The target is the ATP synthase epsilon chain from Micrococcales.

Target sequence: MSTLQVELVAADRKVWEGPANQVSARSIDGDLGILPGHQPILAVLVQGEVRIHHDGTVGTAVIDNGFLSVNKDVVTIVAEDVDASKLGA

Starting antibody Fv, with VH and VL each numbered sequentially: VH: QVQLVQSGAEVKKPGASVKVSCKASGYTFRYWVINWVRQAPRQGLEWMGMILNPLPFIRYAQKFKDRVTMTRDTSTSTVYMELSSLRSEDTAVYYCARQDLKETYTYPPQYWGQGTLVTVSS VL: DIVMTQTPLSLSVTPGQPASISCRSSESLLMSNGDNFLYWYLHKPGQPPQLLIYLASNRASGVPDRFSGSGSGTDFTLKISRVEAEDVGVYYCMQGYEWPPTFGGGTKVEIK

The predicted pose of the binder on its target:
């Protein structure tokens, strides 16, 4: 089964991690949608939502500014400020 | 002008550790990456890892992951690479190289430090 | 890891003559946006590596127009239209497509 391995990190603290089917985020170059098998990217993120599709639900975090890395289905999102109150499901 | 100044040459014995510093100046971009690349005598260039500034994102090459640690001191704009359990084959010139993230993923490291020779000998 | 293979290993060139260096990757470096994540560096003795070409074909700032890059996918070429004395050194291709970035074995260019 193809999945992404996702980690969301704020101030050196891991806020969320787990498998996912899709990650959506807003970069300085436009909206990104990451699926399993996505080519490697490094992206500067702007203020907005990060959406993580997992287990048939969609978790949402709001970030101020950040950075997204994709490589070999590992997605790492790093931000200074993260509102992850809607990720707990 | 972006400038990277590295610490001086070091001579170490097998089994020791070395910590190389890389001080950045002339910086203007919000996010930037320091890559560490080494060249052993008569060999090509070898990527060791990278550290993103200022956010907590670090990646190590698999070959070095158990022996390398990269850290930073934001108050001095300095990045450190520490390599432990040194062997004679770790004798090399170690370079820091800066990549500015002014676009999503298109620009390679373009600013390089002067290099730091590390000699590992009995 | 993506393996980068350069040919030739060394090149001896009469001043003013062209030189051509080949780089082949074990996997495609072509992104969906049309960019090839392939870079060329020149490493002169006693100096740090210098970026010459980014994204396969774009000259870095300050690089003379006698240097040109071409290719796509897995096959790439660096050309020097007229080799000058200051062009002596070892040329490396590098892929930035995935981690870890990897370098070719290098091509030494000398003046004969």

Every structure and effect on binding below is computed, so treat each as a model's plausible guess rather than a measurement.

## Trial 1: Two tyrosines

What happens when VH Y31K is paired with VL Y97H? The pair is expected to hurt badly, so the starting design remains the incumbent. VH Y31 originally rests against target V44, while VL Y97 lies against target Q39 and P40 and hydrogen-bonds to Q39. With both replaced, the antibody cannot be placed reliably on the target. Losing broad aromatic surfaces is a plausible cause, but neither substitution can be blamed alone.

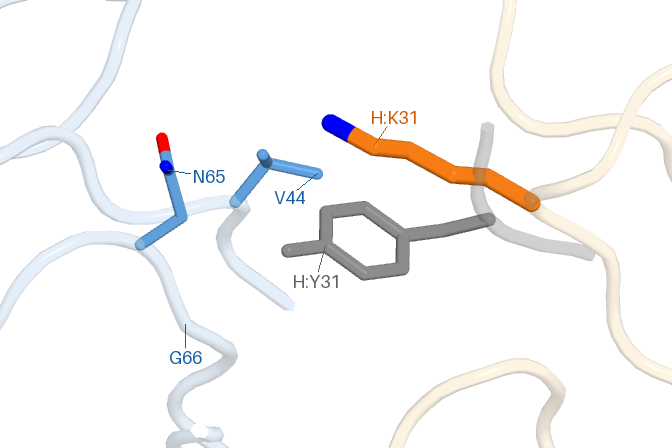
VH Y31K laid onto the earlier pose beside target V44, N65 and G66, with the old side chain gray, the new one orange and target residues blue. Here and below, any dashes link polar atoms that lie close in one sampled model; the text goes by what most predictions agree on, which may be fewer bonds.

## Trial 2: A methyl group in CDR-L1

Does VL S32T make a difference? It is expected to change little and is not kept. This position hydrogen-bonds to target Q39 through its backbone, which threonine does as readily as serine. Elsewhere, the backbone bond from VL W99 to target N71 disappears without evident cost.

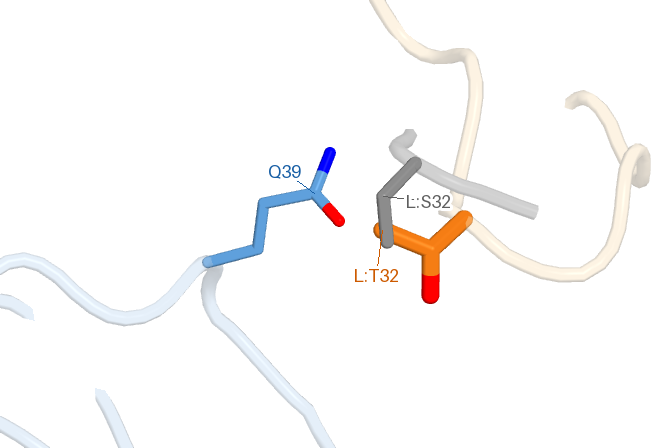
VL S32T beside target Q39.

## Trial 3: Proline in CDR-H2

How does VH L55P fare? It is expected to hurt, and leucine stays. VH L55 spans target G66, V78 and E80, whereas the proline variant has no dependable docked position. Proline reaches less far and constrains the backbone, either of which could spoil the fit against these strands.

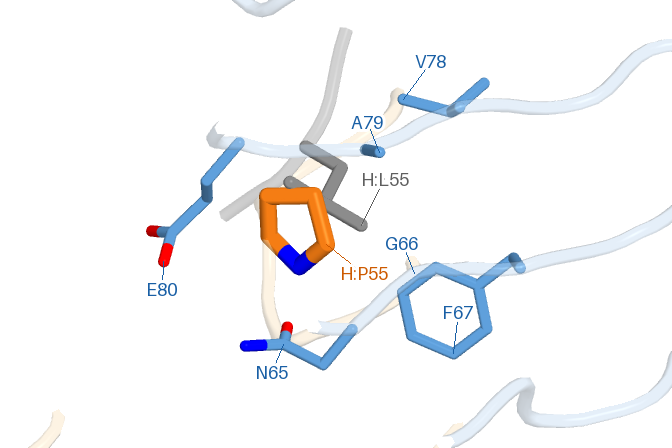
VH L55P with target G66, F67, V78 and E80.

## Trial 4: Exchanging rings

What about VH F57H with VL Y97W? Together they are expected to hurt a great deal and are dropped. VH F57 covers a strand surface made of target F67, S69, T76 and V78, and VL Y97 sits on the target's Q39 and P40 loop. The variant's placement is too uncertain to read new contacts. Histidine may be too small and polar for its patch, or tryptophan too bulky for the loop.

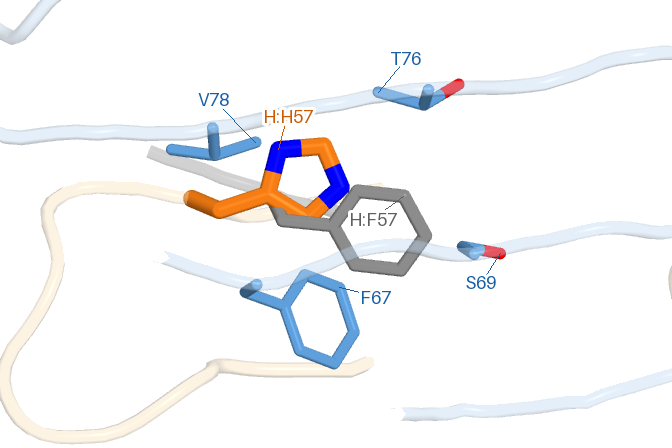
VH F57H with target F67, S69, T76 and V78.

## Trial 5: Valine in CDR-H3

Does removing a hydroxyl through VH T104V matter? The expected effect is neutral, so the incumbent stands. Threonine hydrogen-bonds to target D29 and touches target A43. Valine bonds to D29 through its backbone and nestles against target D29, I41 and A43, perhaps making up for the missing hydroxyl with extra packing.

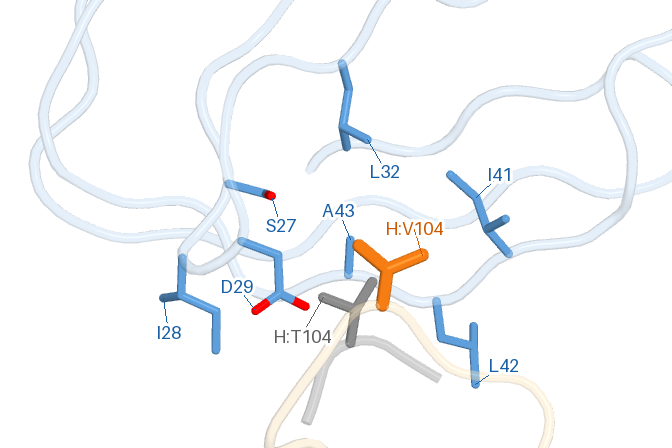
VH T104V among target D29, I41 and A43.

## Trial 6: A larger aromatic

What does VH Y105W do? It is expected to neither help nor hurt, and tyrosine is retained. Tyrosine lies along target I41 and L42 and pairs its backbone with that of L42, while tryptophan keeps only the L42 packing. VL S32 gains a hydrogen bond to target Q39, and VH R59 loses its salt bridge to target E7. These shifts may roughly cancel.

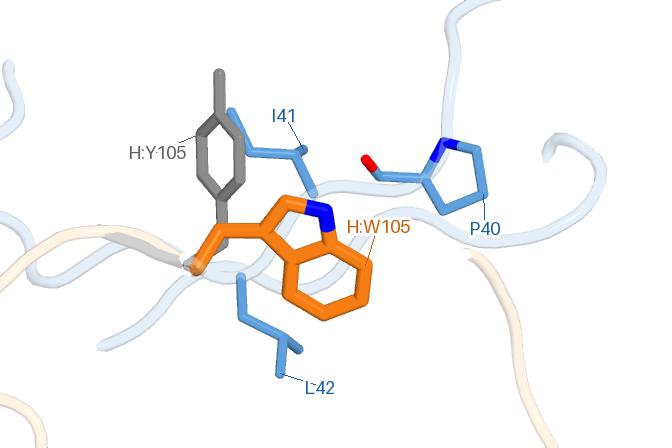
VH Y105W beside target P40, I41 and L42.

## Trial 7: An amide in CDR-H3

How does VH T104N compare with the incumbent? This substitution is expected to help and is carried forward. Asparagine holds target D29 through a backbone hydrogen bond and gives up threonine's contact with target A43. Again VL S32 gains a bond to target Q39 and VH R59 loses its bridge to target E7. The same exchange accompanied a neutral result in trial 6, so the contacts do not explain the gain.

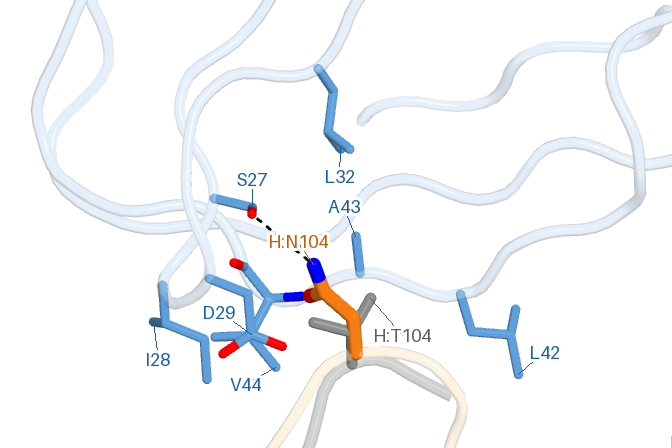
VH T104N near target S27, D29 and A43.

## Trial 8: New rings on both chains

What follows from VH L55H plus VL E98W? The combination is expected to hurt severely and is discarded. In the incumbent, VH L55 fits against target G66, V78, A79 and E80, while VL E98 touches target P40 and forms a salt bridge with target K72. No trustworthy arrangement emerges for the variant. Added polarity at the leucine site and the missing negative charge are both possible causes.

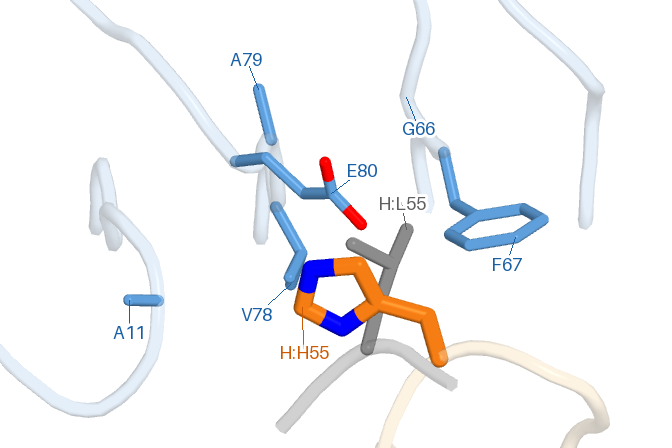
VH L55H with target G66, V78, A79 and E80.

## Trial 9: Removing a side chain

Does VH E103G shift the prediction? Binding is expected to stay about the same, and the substitution is not adopted here. Glutamate only grazes target I28 and D29. Glycine is similarly peripheral, though it also brushes target L42, A43 and V44, and VL W99 stops packing against target N71. The glutamate side chain seems to contribute little.

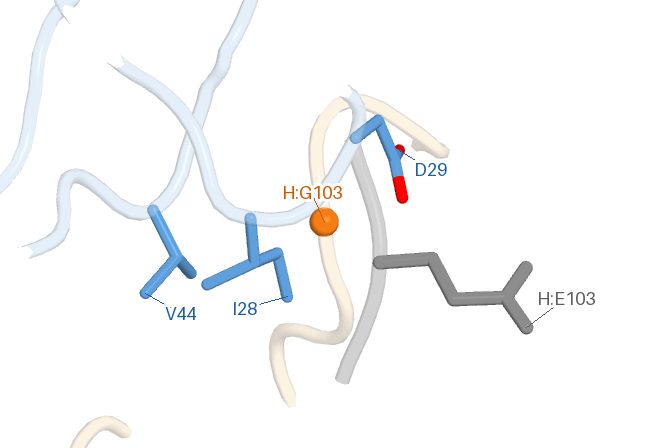
VH E103G near target I28, D29 and V44.

## Trial 10: Aspartate and valine

How do VH P56D and VL Y97V perform together? They are expected to hurt sharply, leaving the incumbent in place. VH P56 touches target A11, whereas aspartate brings a negative charge close to target D12. VL V97 loses tyrosine's hydrogen bond to target Q39 and scarcely reaches target P40. Other losses include a salt bridge from VH R30 to target E80. Charge repulsion and poorer loop coverage could both contribute.

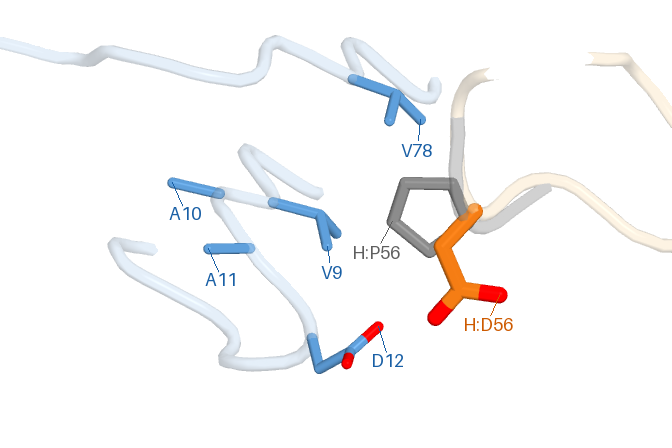
VH P56D beside target A11, D12 and V78.

## Trial 11: From amide to acid

What is the effect of VH N104D? It is expected to hurt, so asparagine stays. The backbone hydrogen bond to target D29 disappears, and aspartate finds no lasting contact in its place. Uncharged threonine, valine and asparagine all engage D29, which suggests that the two acids repel each other.

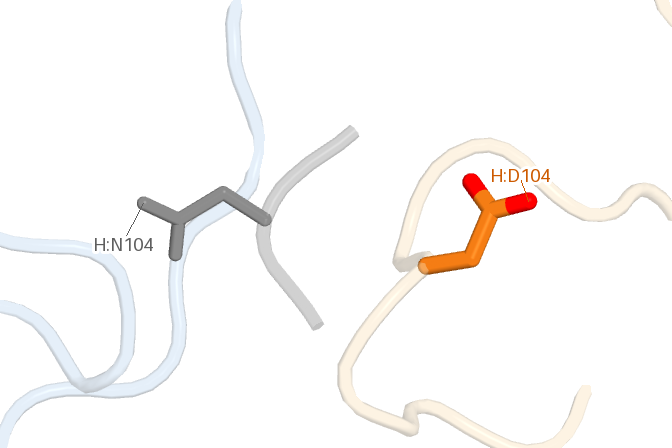
VH N104D with the old binder laid onto the new pose, where no target residue is close enough to draw.

## Trial 12: Isoleucine in CDR-L3

Where does VL W99I leave the design? The change is expected to help, and it joins the incumbent. Tryptophan leans on target L42 and N71 and makes a backbone hydrogen bond to N71. Isoleucine keeps only that bond, and VL M31 also loses contact with target P40. The large ring appears dispensable, though these losses do not reveal why the smaller residue is favored.

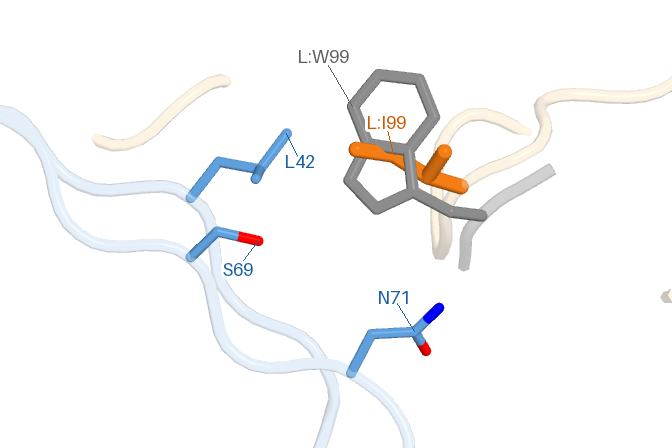
VL W99I with target L42, S69 and N71.

## Trial 13: Two VH loops

What does VH V33L/E103G bring? This pair is expected to help, and both substitutions are kept. VH L33 just reaches target L42, where valine had no stable contact. VH G103 replaces a glutamate that skimmed target I28 and D29, and forms a backbone-to-backbone hydrogen bond with target V44. Neighboring VH N104 also settles against target I41.

Glycine's flexibility may let the loop meet the target strand. Yet E103G alone was neutral on an earlier incumbent, so the gain cannot be assigned to it outright.

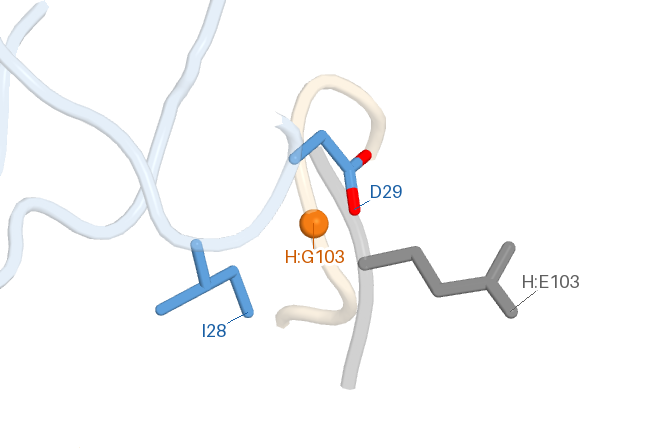
VH E103G beside target I28 and D29.

## Trial 14: Threonine revisited

Does VH N104T matter in this altered loop? No appreciable change is expected, and the incumbent keeps asparagine. Both residues touch target D29 and bond to it through the backbone. Threonine trades a hydrogen bond to target S27 for another to D29, and contact with target I41 for A43. Asparagine's earlier advantage apparently depends on its surroundings.

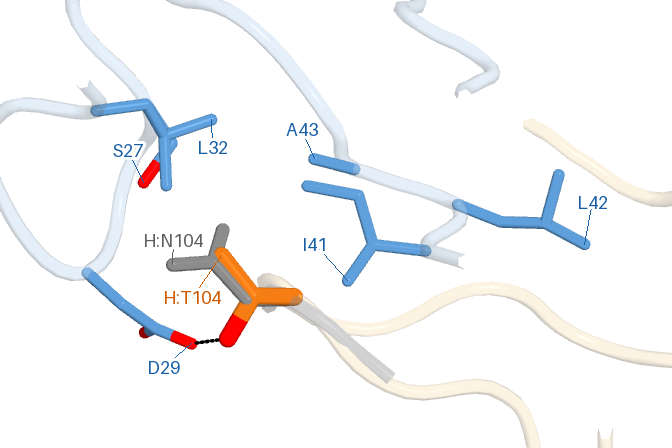
VH N104T among target S27, D29, I41 and A43.

## Trial 15: Changes across four loops

What if VH P54K/N104T is combined with VL M31N/P101Y? The set is expected to help and becomes the incumbent. VH T104 again exchanges the bond to target S27 for one to D29, now resting against target L32 and I41. VH K54, like proline, only skims target E80. VL Y101 newly brushes target L42, VL N31 has less contact with target Q39 than methionine did, and VL L30 and Y97 lose their hydrogen bonds to Q39.

Since N104T alone was neutral, the gain probably involves the other substitutions, but the contacts offer no clear explanation.

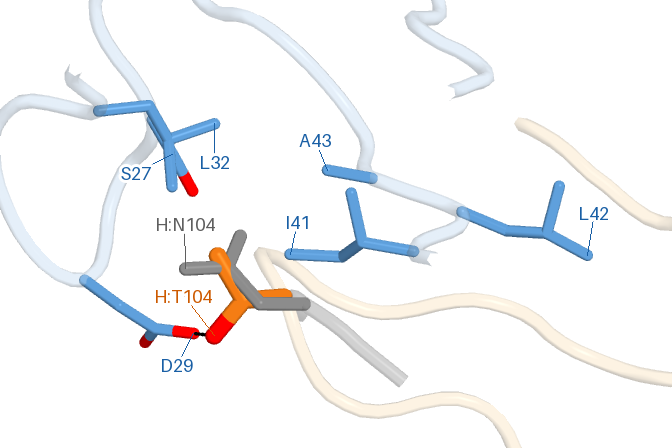
VH N104T with target S27, D29, L32 and I41.

## Trial 16: Serines, glycine and asparagine

How does the design respond to VH R30S/L55G/T104N with VL N36S? These substitutions are expected to hurt, and none is kept. VH S30 loses arginine's contact with target N65. VH G55 merely grazes target A11 and V78, giving up leucine's broad coverage, and VH P56 loses its packing too. VH N104 regains the bond to target S27, while VL position 36 has no steady contact either way. Removing the leucine is a likely contributor, although this trial does not isolate it.

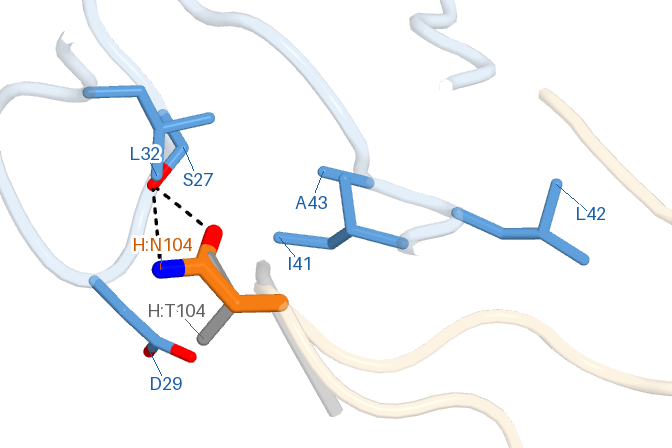
VH T104N near target S27, D29, L32 and I41.

## Trial 17: Hydrophobic swaps

What comes of VH L55I/F57L? The pair is expected to hurt greatly and is set aside. VH I55 retains only target V78 from leucine's patch, and VH L57 retains only target F67 from phenylalanine's. VH Y31 and P56 lose contacts as well. Both replacements are still hydrophobic, so this surface seems to demand a particular shape and reach.

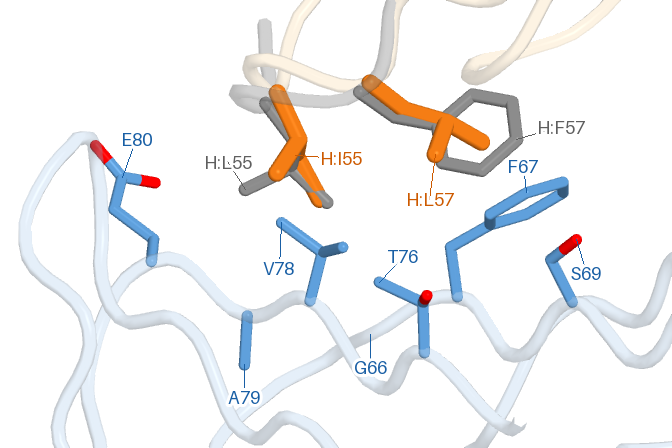
VH L55I/F57L against target G66, F67, S69, T76 and V78.

## Trial 18: Size and charge

How does VH Y31I/L55F/T104K fare alongside VL E98T? It is expected to hurt substantially, and the incumbent holds. VH I31 keeps target V44 but loses N65 and G66. VH F55 spreads onto target N65 and F67, while VH F57 loses target V78. VH K104 keeps the backbone bond to target D29 but leaves L32 and I41. VL T98 trades the salt bridge with target K72 for a hydrogen bond to N71. The new ring may crowd its neighbors, but any of the four substitutions could be responsible.

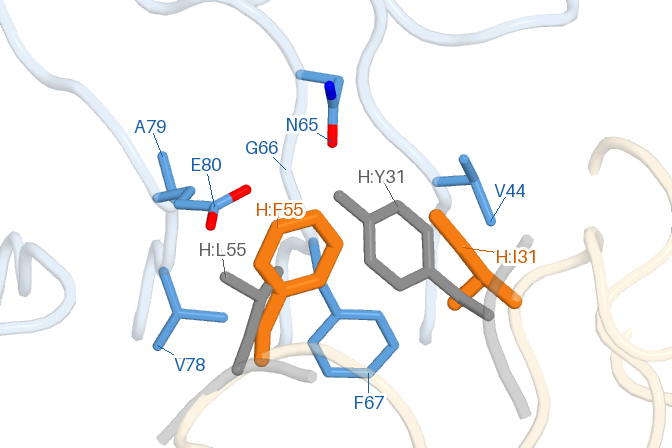
VH Y31I/L55F with target V44, N65, G66, F67 and V78.

## The resulting design

The best design overall comes from trial 15. Relative to the start it carries VH V33L/P54K/E103G and VL M31N/W99I/P101Y, with VH position 104 back at threonine. Together these substitutions are expected to help greatly, and the interface is predicted with confidence.

Final sequence: VH: QVQLVQSGAEVKKPGASVKVSCKASGYTFRYWLINWVRQAPRQGLEWMGMILNKLPFIRYAQKFKDRVTMTRDTSTSTVYMELSSLRSEDTAVYYCARQDLKGTYTYPPQYWGQGTLVTVSS VL: DIVMTQTPLSLSVTPGQPASISCRSSESLLNSNGDNFLYWYLHKPGQPPQLLIYLASNRASGVPDRFSGSGSGTDFTLKISRVEAEDVGVYYCMQGYEIPYTFGGGTKVEIK

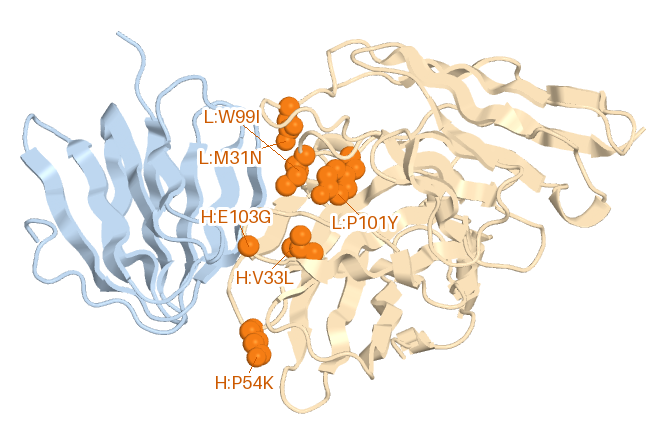
The whole final complex, with the target pale blue, the binder pale orange and side chains that differ from the start as orange spheres.

## What this target wants

The predictions favor closely fitted hydrophobic side chains over the target strands around G66, F67 and V78. VH L55 and F57 cover this surface, supported by VH L52, P56 and L101, with VH Y31 reaching target V44, N65 and G66. Every variant replacing VH Y31, L55 or F57 fares worse, though only L55 is changed on its own.

In CDR-H3, the favored arrangement has VH G103 bonding to the backbone of target V44, and a compact, uncharged residue such as threonine or asparagine at VH 104 engaging target D29. On VL, it keeps Y97 against target P40, E98 paired with target K72, and backbone bonds from S32 and position 99 to target Q39 and N71. Isoleucine is preferred to tryptophan at VL 99.

The predictions argue against placing acids near target D29 and probably D12, and against putting proline at VH 55. Combined substitutions also suggest caution about removing the charge at VL 98 or reshaping VH 55 and 57, even with other hydrophobic residues.